# Designing a nanobody against a Povalibacter dehydratase

The target was 3-hydroxymyristoyl/3-hydroxydecanoyl-(acyl carrier protein) dehydratase from Povalibacter.

Target sequence: MLRIPEIGRVQRTDTGVRLDFAVPASLEYFEGHFPGCALLPGVVQIGWAIEFARQHIPFDASFRSLAGVKFTRVIQPGASITLLLSFDRDRNELTFEYQVDGQPCSGGRALFEVIR

Starting nanobody, numbered sequentially: QVQLVESGGGLVRPGGSLRLSCAASGSPYLFLLMGWYRQAPGKQRELVARIDILGSINYADSVKGRFTISRDNAKNAVYLQMNSLKPEDTAVYYCNALTIHKGAEEYWGQGTQVTVSS

Structure prediction before any mutation:
């Protein structure tokens, strides 16, 4: 029962990371929560992007909202993913983009607020 | 440790309204999906309504047009406005939330009774 994939390769950049991993071959855990979907749900893509950003990019802020989220290509179970993550510390904004075979599949921004 | 705390249940006459509230206490996790399930005596627990972080909403057919779900991300709260209540809506209503933090954990409230009766 794999809920968060294992990261295969990590490449650090100036503002973030590039992560390579495989989508689990079975998405059964999510099927009960997202019925009728045999593909990687967009909500799961957002959740993984935020979770991986917290693990690989140090920032201390709370999630508030999403902006500019687009899903342009479906992601199949078992797909090999490149996930590009960058964090703008002045705006507290995470930018994410999922790619399969070099083709963008989804992306957007997650807006955060510093807890004072 | 996350706890979901429900409120707003009670006894109401047919045609009445109730508003259920559920708030997460504890760590400020990201909840991908929040919603309400219900279970009447002798029946299986069923989905009533749920709302995801993108704002996508699903309702059971039996409540469409009568119930409205909403969420507040800043408070990690979910709400169910129940209008035009019928006796068949009588059940224990459970808050449910799914997070991906620390292994994609699912949380349930302890339930709140809704009784619709003359």

All structures and binding effects here were computed, not measured, and could be mistaken.

## Design 1: L33I and E106Y

In the binder, Leu33 of CDR1 rested against the target's His33 and Phe34, while Glu106 of CDR3 only grazed that histidine. With L33I and E106Y, the binder was predicted to hold the target more tightly, and this became the parent sequence.

Ile33 kept the leucine's partners, and Tyr106 settled against target His33, plausibly because a ring offers more packing surface than glutamate. The binder's Asn73 and Ala104 also gained hydrogen bonds to the target backbone. Neither swap could be credited alone.

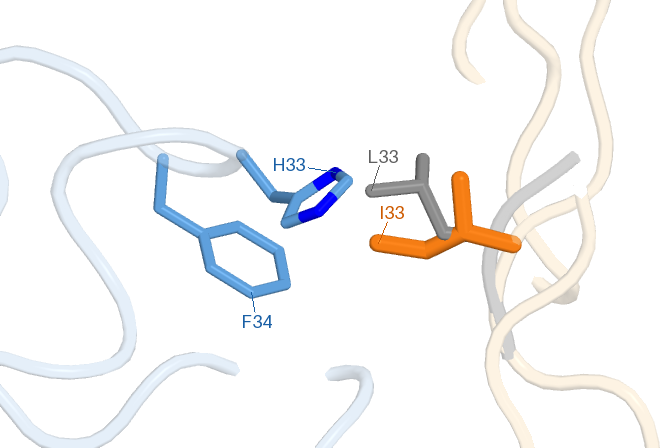
L33I beside target His33 and Phe34, with the old side chain gray, the new one orange and target residues blue. Here and below, any dashes link polar atoms that lie close in one sampled model; the text goes by what most predictions agree on, which may be fewer bonds.

## Design 2: I53F and Y106K

The binder's Ile53, in CDR2, sat among target Val43, Ile46, Phe63 and Leu66, and Tyr106 lay against target His33. Predicted affinity after I53F and Y106K was greatly reduced.

The binder could no longer be placed reliably. Phenylalanine may have fitted the hydrophobic patch poorly, or lysine may have been a poor substitute for a ring.

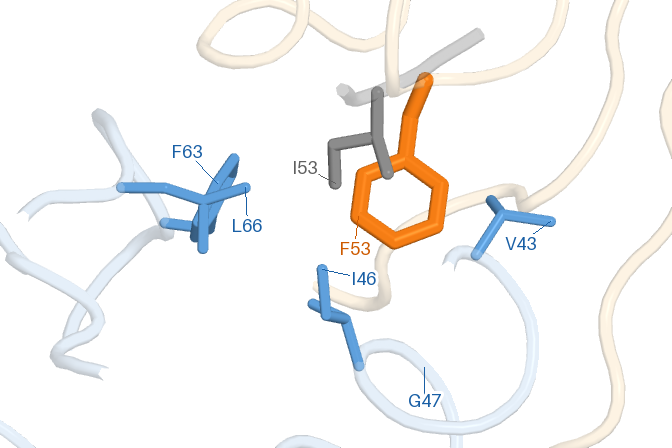
I53F with target Val43, Ile46, Gly47, Phe63 and Leu66.

## Design 3: A104L and E105R

In CDR3, Ala104 touched target Leu2 and shared a backbone hydrogen bond with it, while Glu105 had no lasting partner. Our model estimated that A104L and E105R boosted binding, so both were carried forward.

Leu104 preserved the alanine's interactions, and Arg105 reached target Met1. Longer side chains probably covered more of the target's N-terminal loop, though their contributions were not separated.

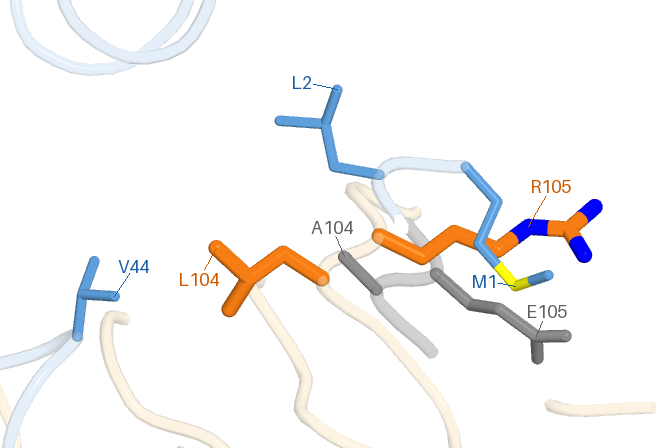
A104L and E105R with target Met1, Leu2 and Val44.

## Design 4: L54V and K102F

The binder's Leu54, in CDR2, nestled among target Val43, Ile46, Leu66, Val69 and Phe71. Lys102 of CDR3 brushed target Met1 and Arg3. With L54V and K102F, the binder was expected to bind more loosely than the parent sequence.

Val54 only skimmed target Ile46, Leu66 and Val69, and Phe102 found no steady partner. Valine was probably too short to fill this hydrophobic pocket.

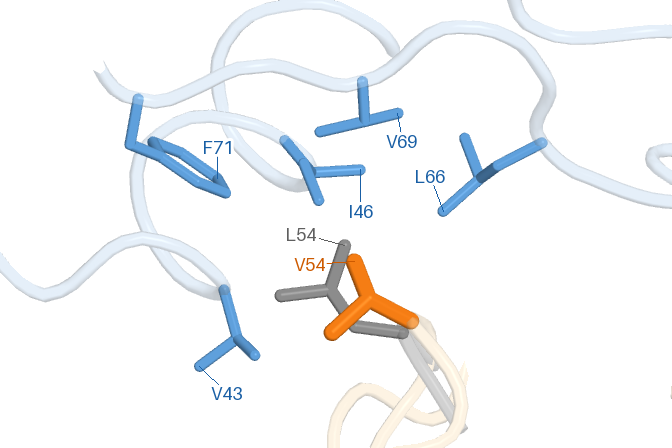
L54V with target Val43, Ile46, Leu66, Val69 and Phe71.

## Design 5: L32I and I33A

In CDR1, Leu32 covered Gly47 in a target helix, and Ile33 leaned on target Phe34. Computed affinity after L32I and I33A fell sharply.

No dependable complex emerged. Isoleucine branches closer to the backbone than leucine, and alanine removes hydrophobic bulk, so either could have spoiled the fit.

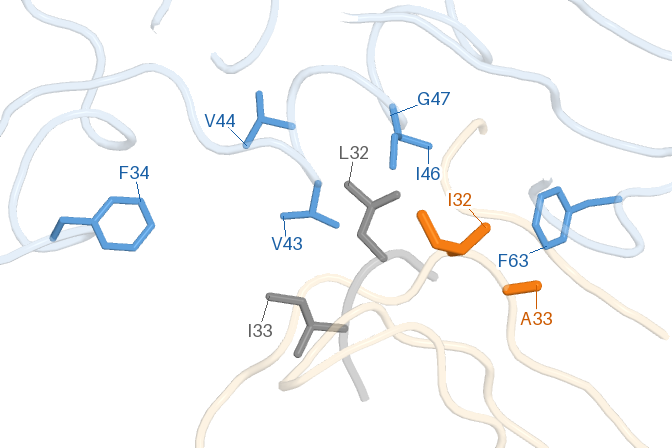
L32I and I33A with target Phe34, Val43, Val44, Ile46, Gly47 and Phe63.

## Design 6: L54A and L98F

The binder's Leu54 occupied the pocket between target Val43 and Phe71, and Leu98 of CDR3 touched target Phe34. Our model estimated that L54A and L98F diminished binding.

Ala54 made only faint contact with target Ile46 and Leu66, while Phe98 met target His33 instead of Phe34. As with valine, an underfilled pocket was a likely cause.

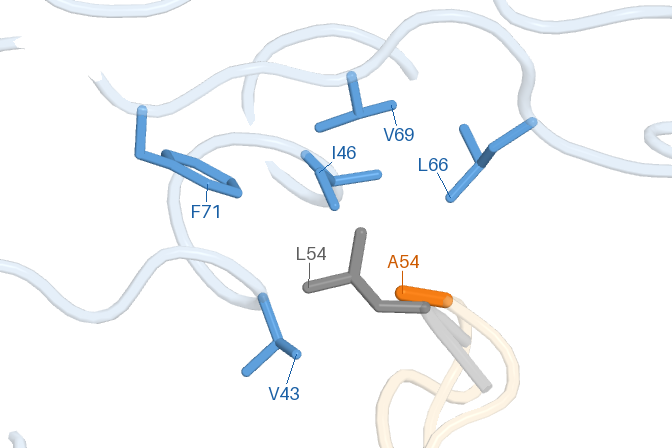
L54A with target Val43, Ile46, Leu66, Val69 and Phe71.

## Design 7: L54W and K102L

The binder's Leu54 lay in its hydrophobic pocket, and Lys102 lightly touched target Met1 and Arg3. With L54W and K102L, the binder was predicted to bind far more loosely.

Its position on the target became uncertain. Tryptophan was plausibly too large for the pocket, although K102L may have contributed.

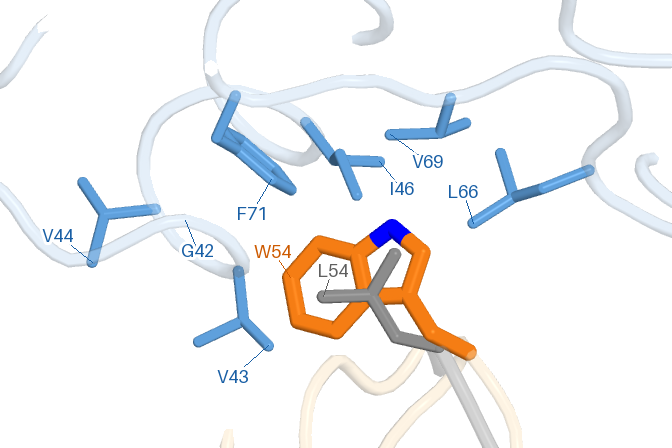
L54W, laid onto the parent's pose, with target Gly42, Val43, Val44, Ile46, Leu66, Val69 and Phe71.

## Design 8: L32S and L98E

The binder's Leu32 and Leu98 rested on target Gly47 and Phe34, respectively. Modelled affinity after L32S and L98E was much reduced.

The prediction gave no trustworthy arrangement. Serine and glutamate favor water, so they probably suited these nonpolar surfaces poorly.

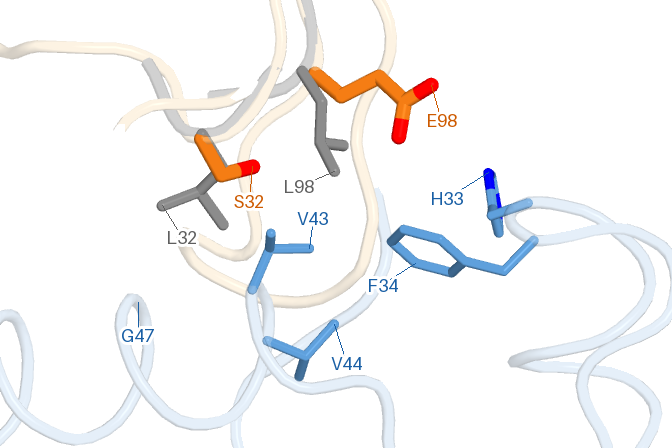
L32S and L98E, laid onto the parent's pose, with target His33, Phe34, Val43, Val44 and Gly47.

## Design 9: G103V

Gly103 of CDR3 hovered along target Met1, Leu2, Arg3 and Ile4, making little contact. Our model estimated that G103V boosted binding, and it joined the parent sequence.

Val103 pressed against target Met1, Leu2 and Arg3, and neighboring Leu104 gained contact with target Tyr29. This lone swap probably filled empty space with nonpolar surface, and may also have stiffened the loop.

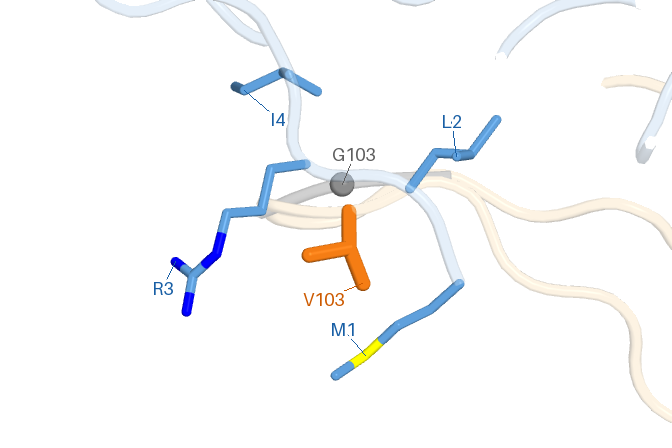
G103V with target Met1, Leu2, Arg3 and Ile4.

## Design 10: L30Q and Y106L

Leu30 of CDR1 lay against target Ile50 and Phe63. The binder's Tyr106 now both touched target His33 and hydrogen-bonded to its backbone. With L30Q and Y106L, the binder was expected to bind much more loosely.

The binder changed position. Gln30 met target Ser65 and formed a backbone hydrogen bond with target Arg64, Leu106 merely brushed target Glu31, and Ile53 left target Val43 and Ile46. The new polar contacts apparently could not replace the lost packing.

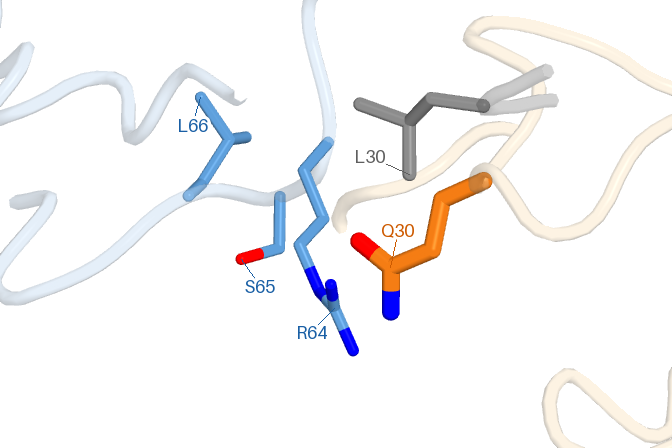
L30Q with target Arg64, Ser65 and Leu66, the old binder laid onto the new pose.

## Design 11: V103R and Y106G

The binder's Val103 lined target Met1, Leu2 and Arg3, while Tyr106 held target His33. Predicted affinity after V103R and Y106G dropped steeply.

Arg103 lost target Leu2 and brought a positive charge close to target Arg3. Gly106 only grazed target Phe30. Charge repulsion and the missing ring were both plausible causes.

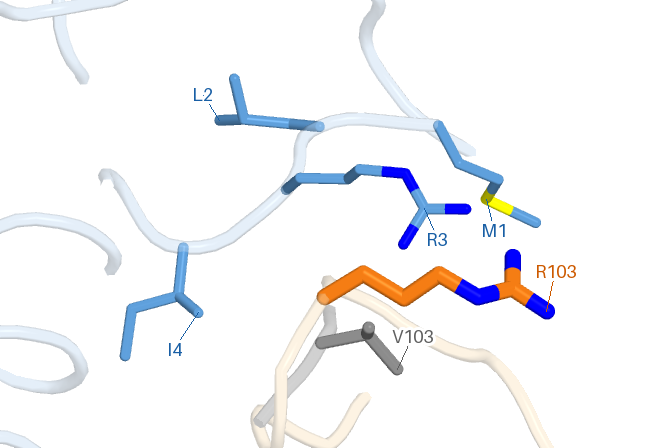
V103R with target Met1, Leu2, Arg3 and Ile4.

## Design 12: H101G and V103D

In CDR3, His101 lightly touched target Glu51, and Val103 lay along target Met1, Leu2 and Arg3. Our model estimated that H101G and V103D diminished binding.

Gly101 skimmed target Ile4 and Glu51, and Asp103 lost target Leu2. Hydrogen bonds from the binder's Lys102 to target Glu51 and from Tyr106 to target His33 disappeared. Despite the nearby arginine, position 103 seemed to prefer a nonpolar group to either charge, though glycine may also have loosened the loop.

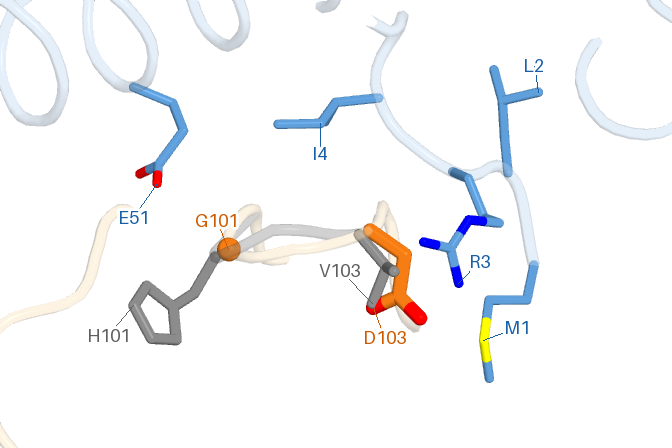
H101G and V103D with target Met1, Leu2, Arg3, Ile4 and Glu51.

## Design 13: R105E and Y106F

The binder's Arg105 touched target Met1, and Tyr106 lay against target His33, hydrogen-bonding to its backbone. With R105E and Y106F, the binder was predicted to bind about as well as the parent sequence, which was retained.

Glu105 still reached target Met1. Phe106 lacked the hydrogen bond but contacted target Tyr29 and His33. Unless the swaps offset each other, the ring mattered more than its hydroxyl, and the charge at 105 mattered little.

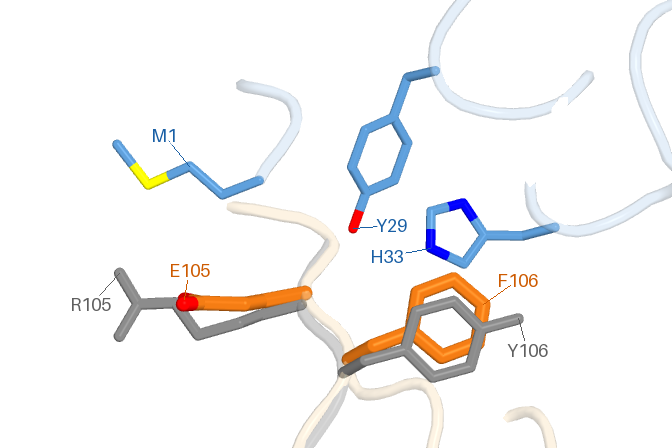
R105E and Y106F with target Met1, Tyr29 and His33.

## Design 14: I53F and L54Y

Together, the binder's Ile53 and Leu54 covered target Val43, Ile46, Phe63, Leu66, Val69 and Phe71. Computed affinity after I53F and L54Y was reduced.

Phe53 kept only target Leu66, and Tyr54 lost target Leu66 and Val69. The binder moved, taking Leu30 off target Ile50 and Leu32 off target Gly47. The rings probably could not fit in the original orientation.

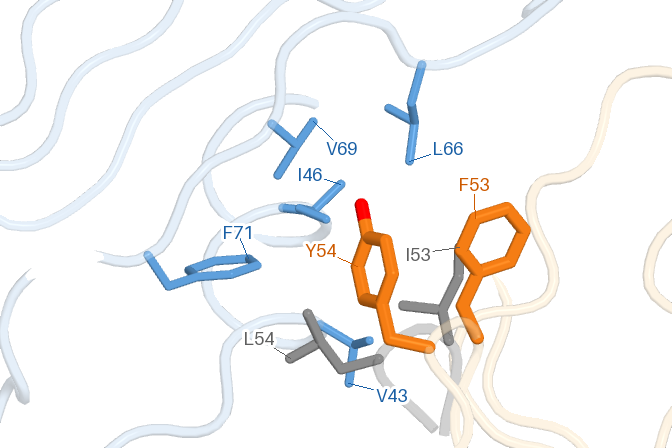
I53F and L54Y with target Val43, Ile46, Leu66, Val69 and Phe71, the old binder laid onto the new pose.

## Design 15: I53T

The binder's Ile53 bridged target Val43, Ile46, Phe63 and Leu66. Our model estimated that I53T diminished binding.

Thr53 only brushed target Val43 and Leu66. The binder moved again, and its Leu30, Leu32 and Leu54 each lost a partner. Threonine branches like isoleucine but is smaller and polar, so this lone swap suggested that branching was insufficient without hydrophobic bulk.

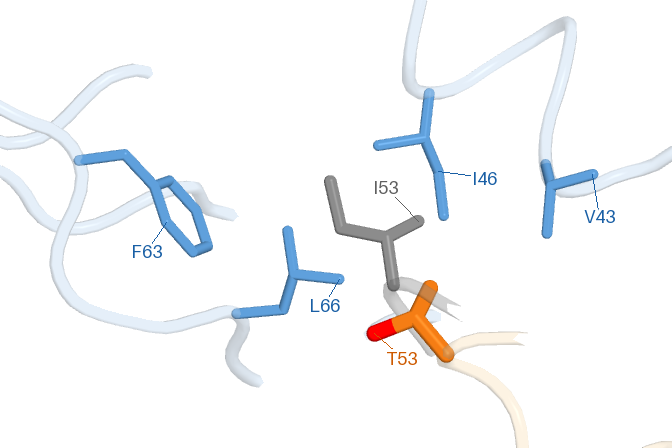
I53T with target Val43, Ile46, Phe63 and Leu66.

## Design 16: I53L and L54Y

The binder's Ile53 reached target Phe63, and Leu54 reached target Val69 and Phe71, within their shared hydrophobic patch. With I53L and L54Y, the binder was expected to bind more loosely.

Leu53 made only slight contact with target Val43 and Leu66, while Tyr54 touched target Val43, Ile46 and Phe71. The binder was displaced much as in design 14. The shared tyrosine was a likely cause, but leucine's different shape may also have mattered.

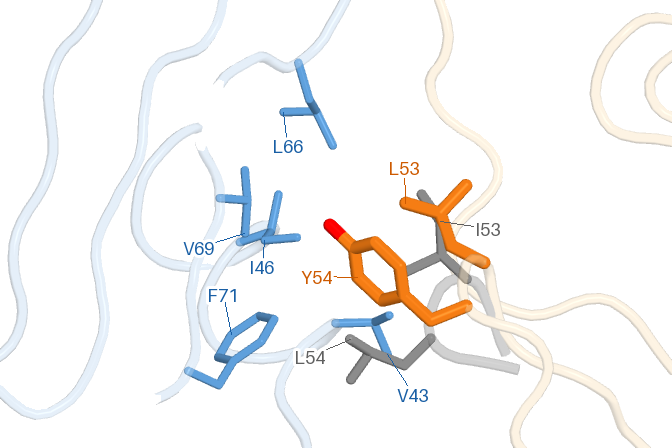
I53L and L54Y with target Val43, Ile46, Leu66, Val69 and Phe71, the old binder laid onto the new pose.

## What the target wanted from a binder

Design 9 was the best overall, carrying L33I, G103V, A104L, E105R and E106Y. It was predicted to bind far better than the starting nanobody, with a confidently modelled interface.

Final sequence: QVQLVESGGGLVRPGGSLRLSCAASGSPYLFLIMGWYRQAPGKQRELVARIDILGSINYADSVKGRFTISRDNAKNAVYLQMNSLKPEDTAVYYCNALTIHKVLRYYWGQGTQVTVSS

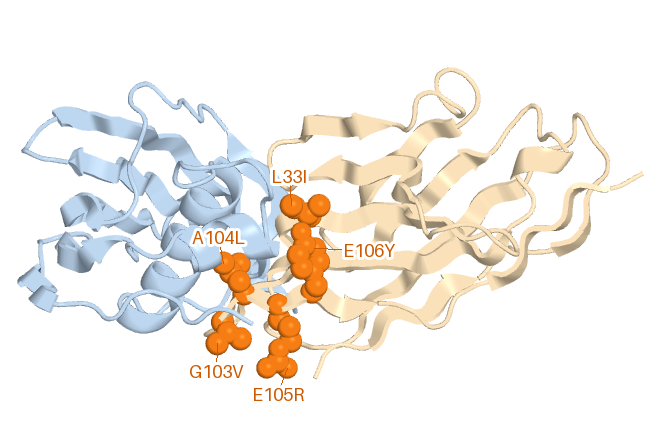
The final complex, with the target pale blue, the binder pale orange and side chains that differ from the start as orange spheres.

The predictions favored closely fitted aliphatic side chains on the target's hydrophobic face. The binder's Ile53 and Leu54 filled the patch around target Val43, Ile46 and Leu66, and every design altering them fared worse. Around them, the binder's Leu30 covered target Ile50 and Phe63, Leu32 covered Gly47, and Ile33 and Leu98 met Phe34. Ile100, never swapped, touched target Ile4, Gly47, Trp48 and Glu51.

In CDR3, the predictions favored valine at 103 against the target's N-terminus, Leu104 with its backbone bond to target Leu2, and an aromatic ring at 106 against target His33. Position 105 appeared to tolerate either charge.

Although most evidence came from paired swaps, the predictions argued against shrinking or enlarging binder residues 53 and 54, putting polar groups at 30, 32, 53 or 98, charging 103, or removing the ring at 106.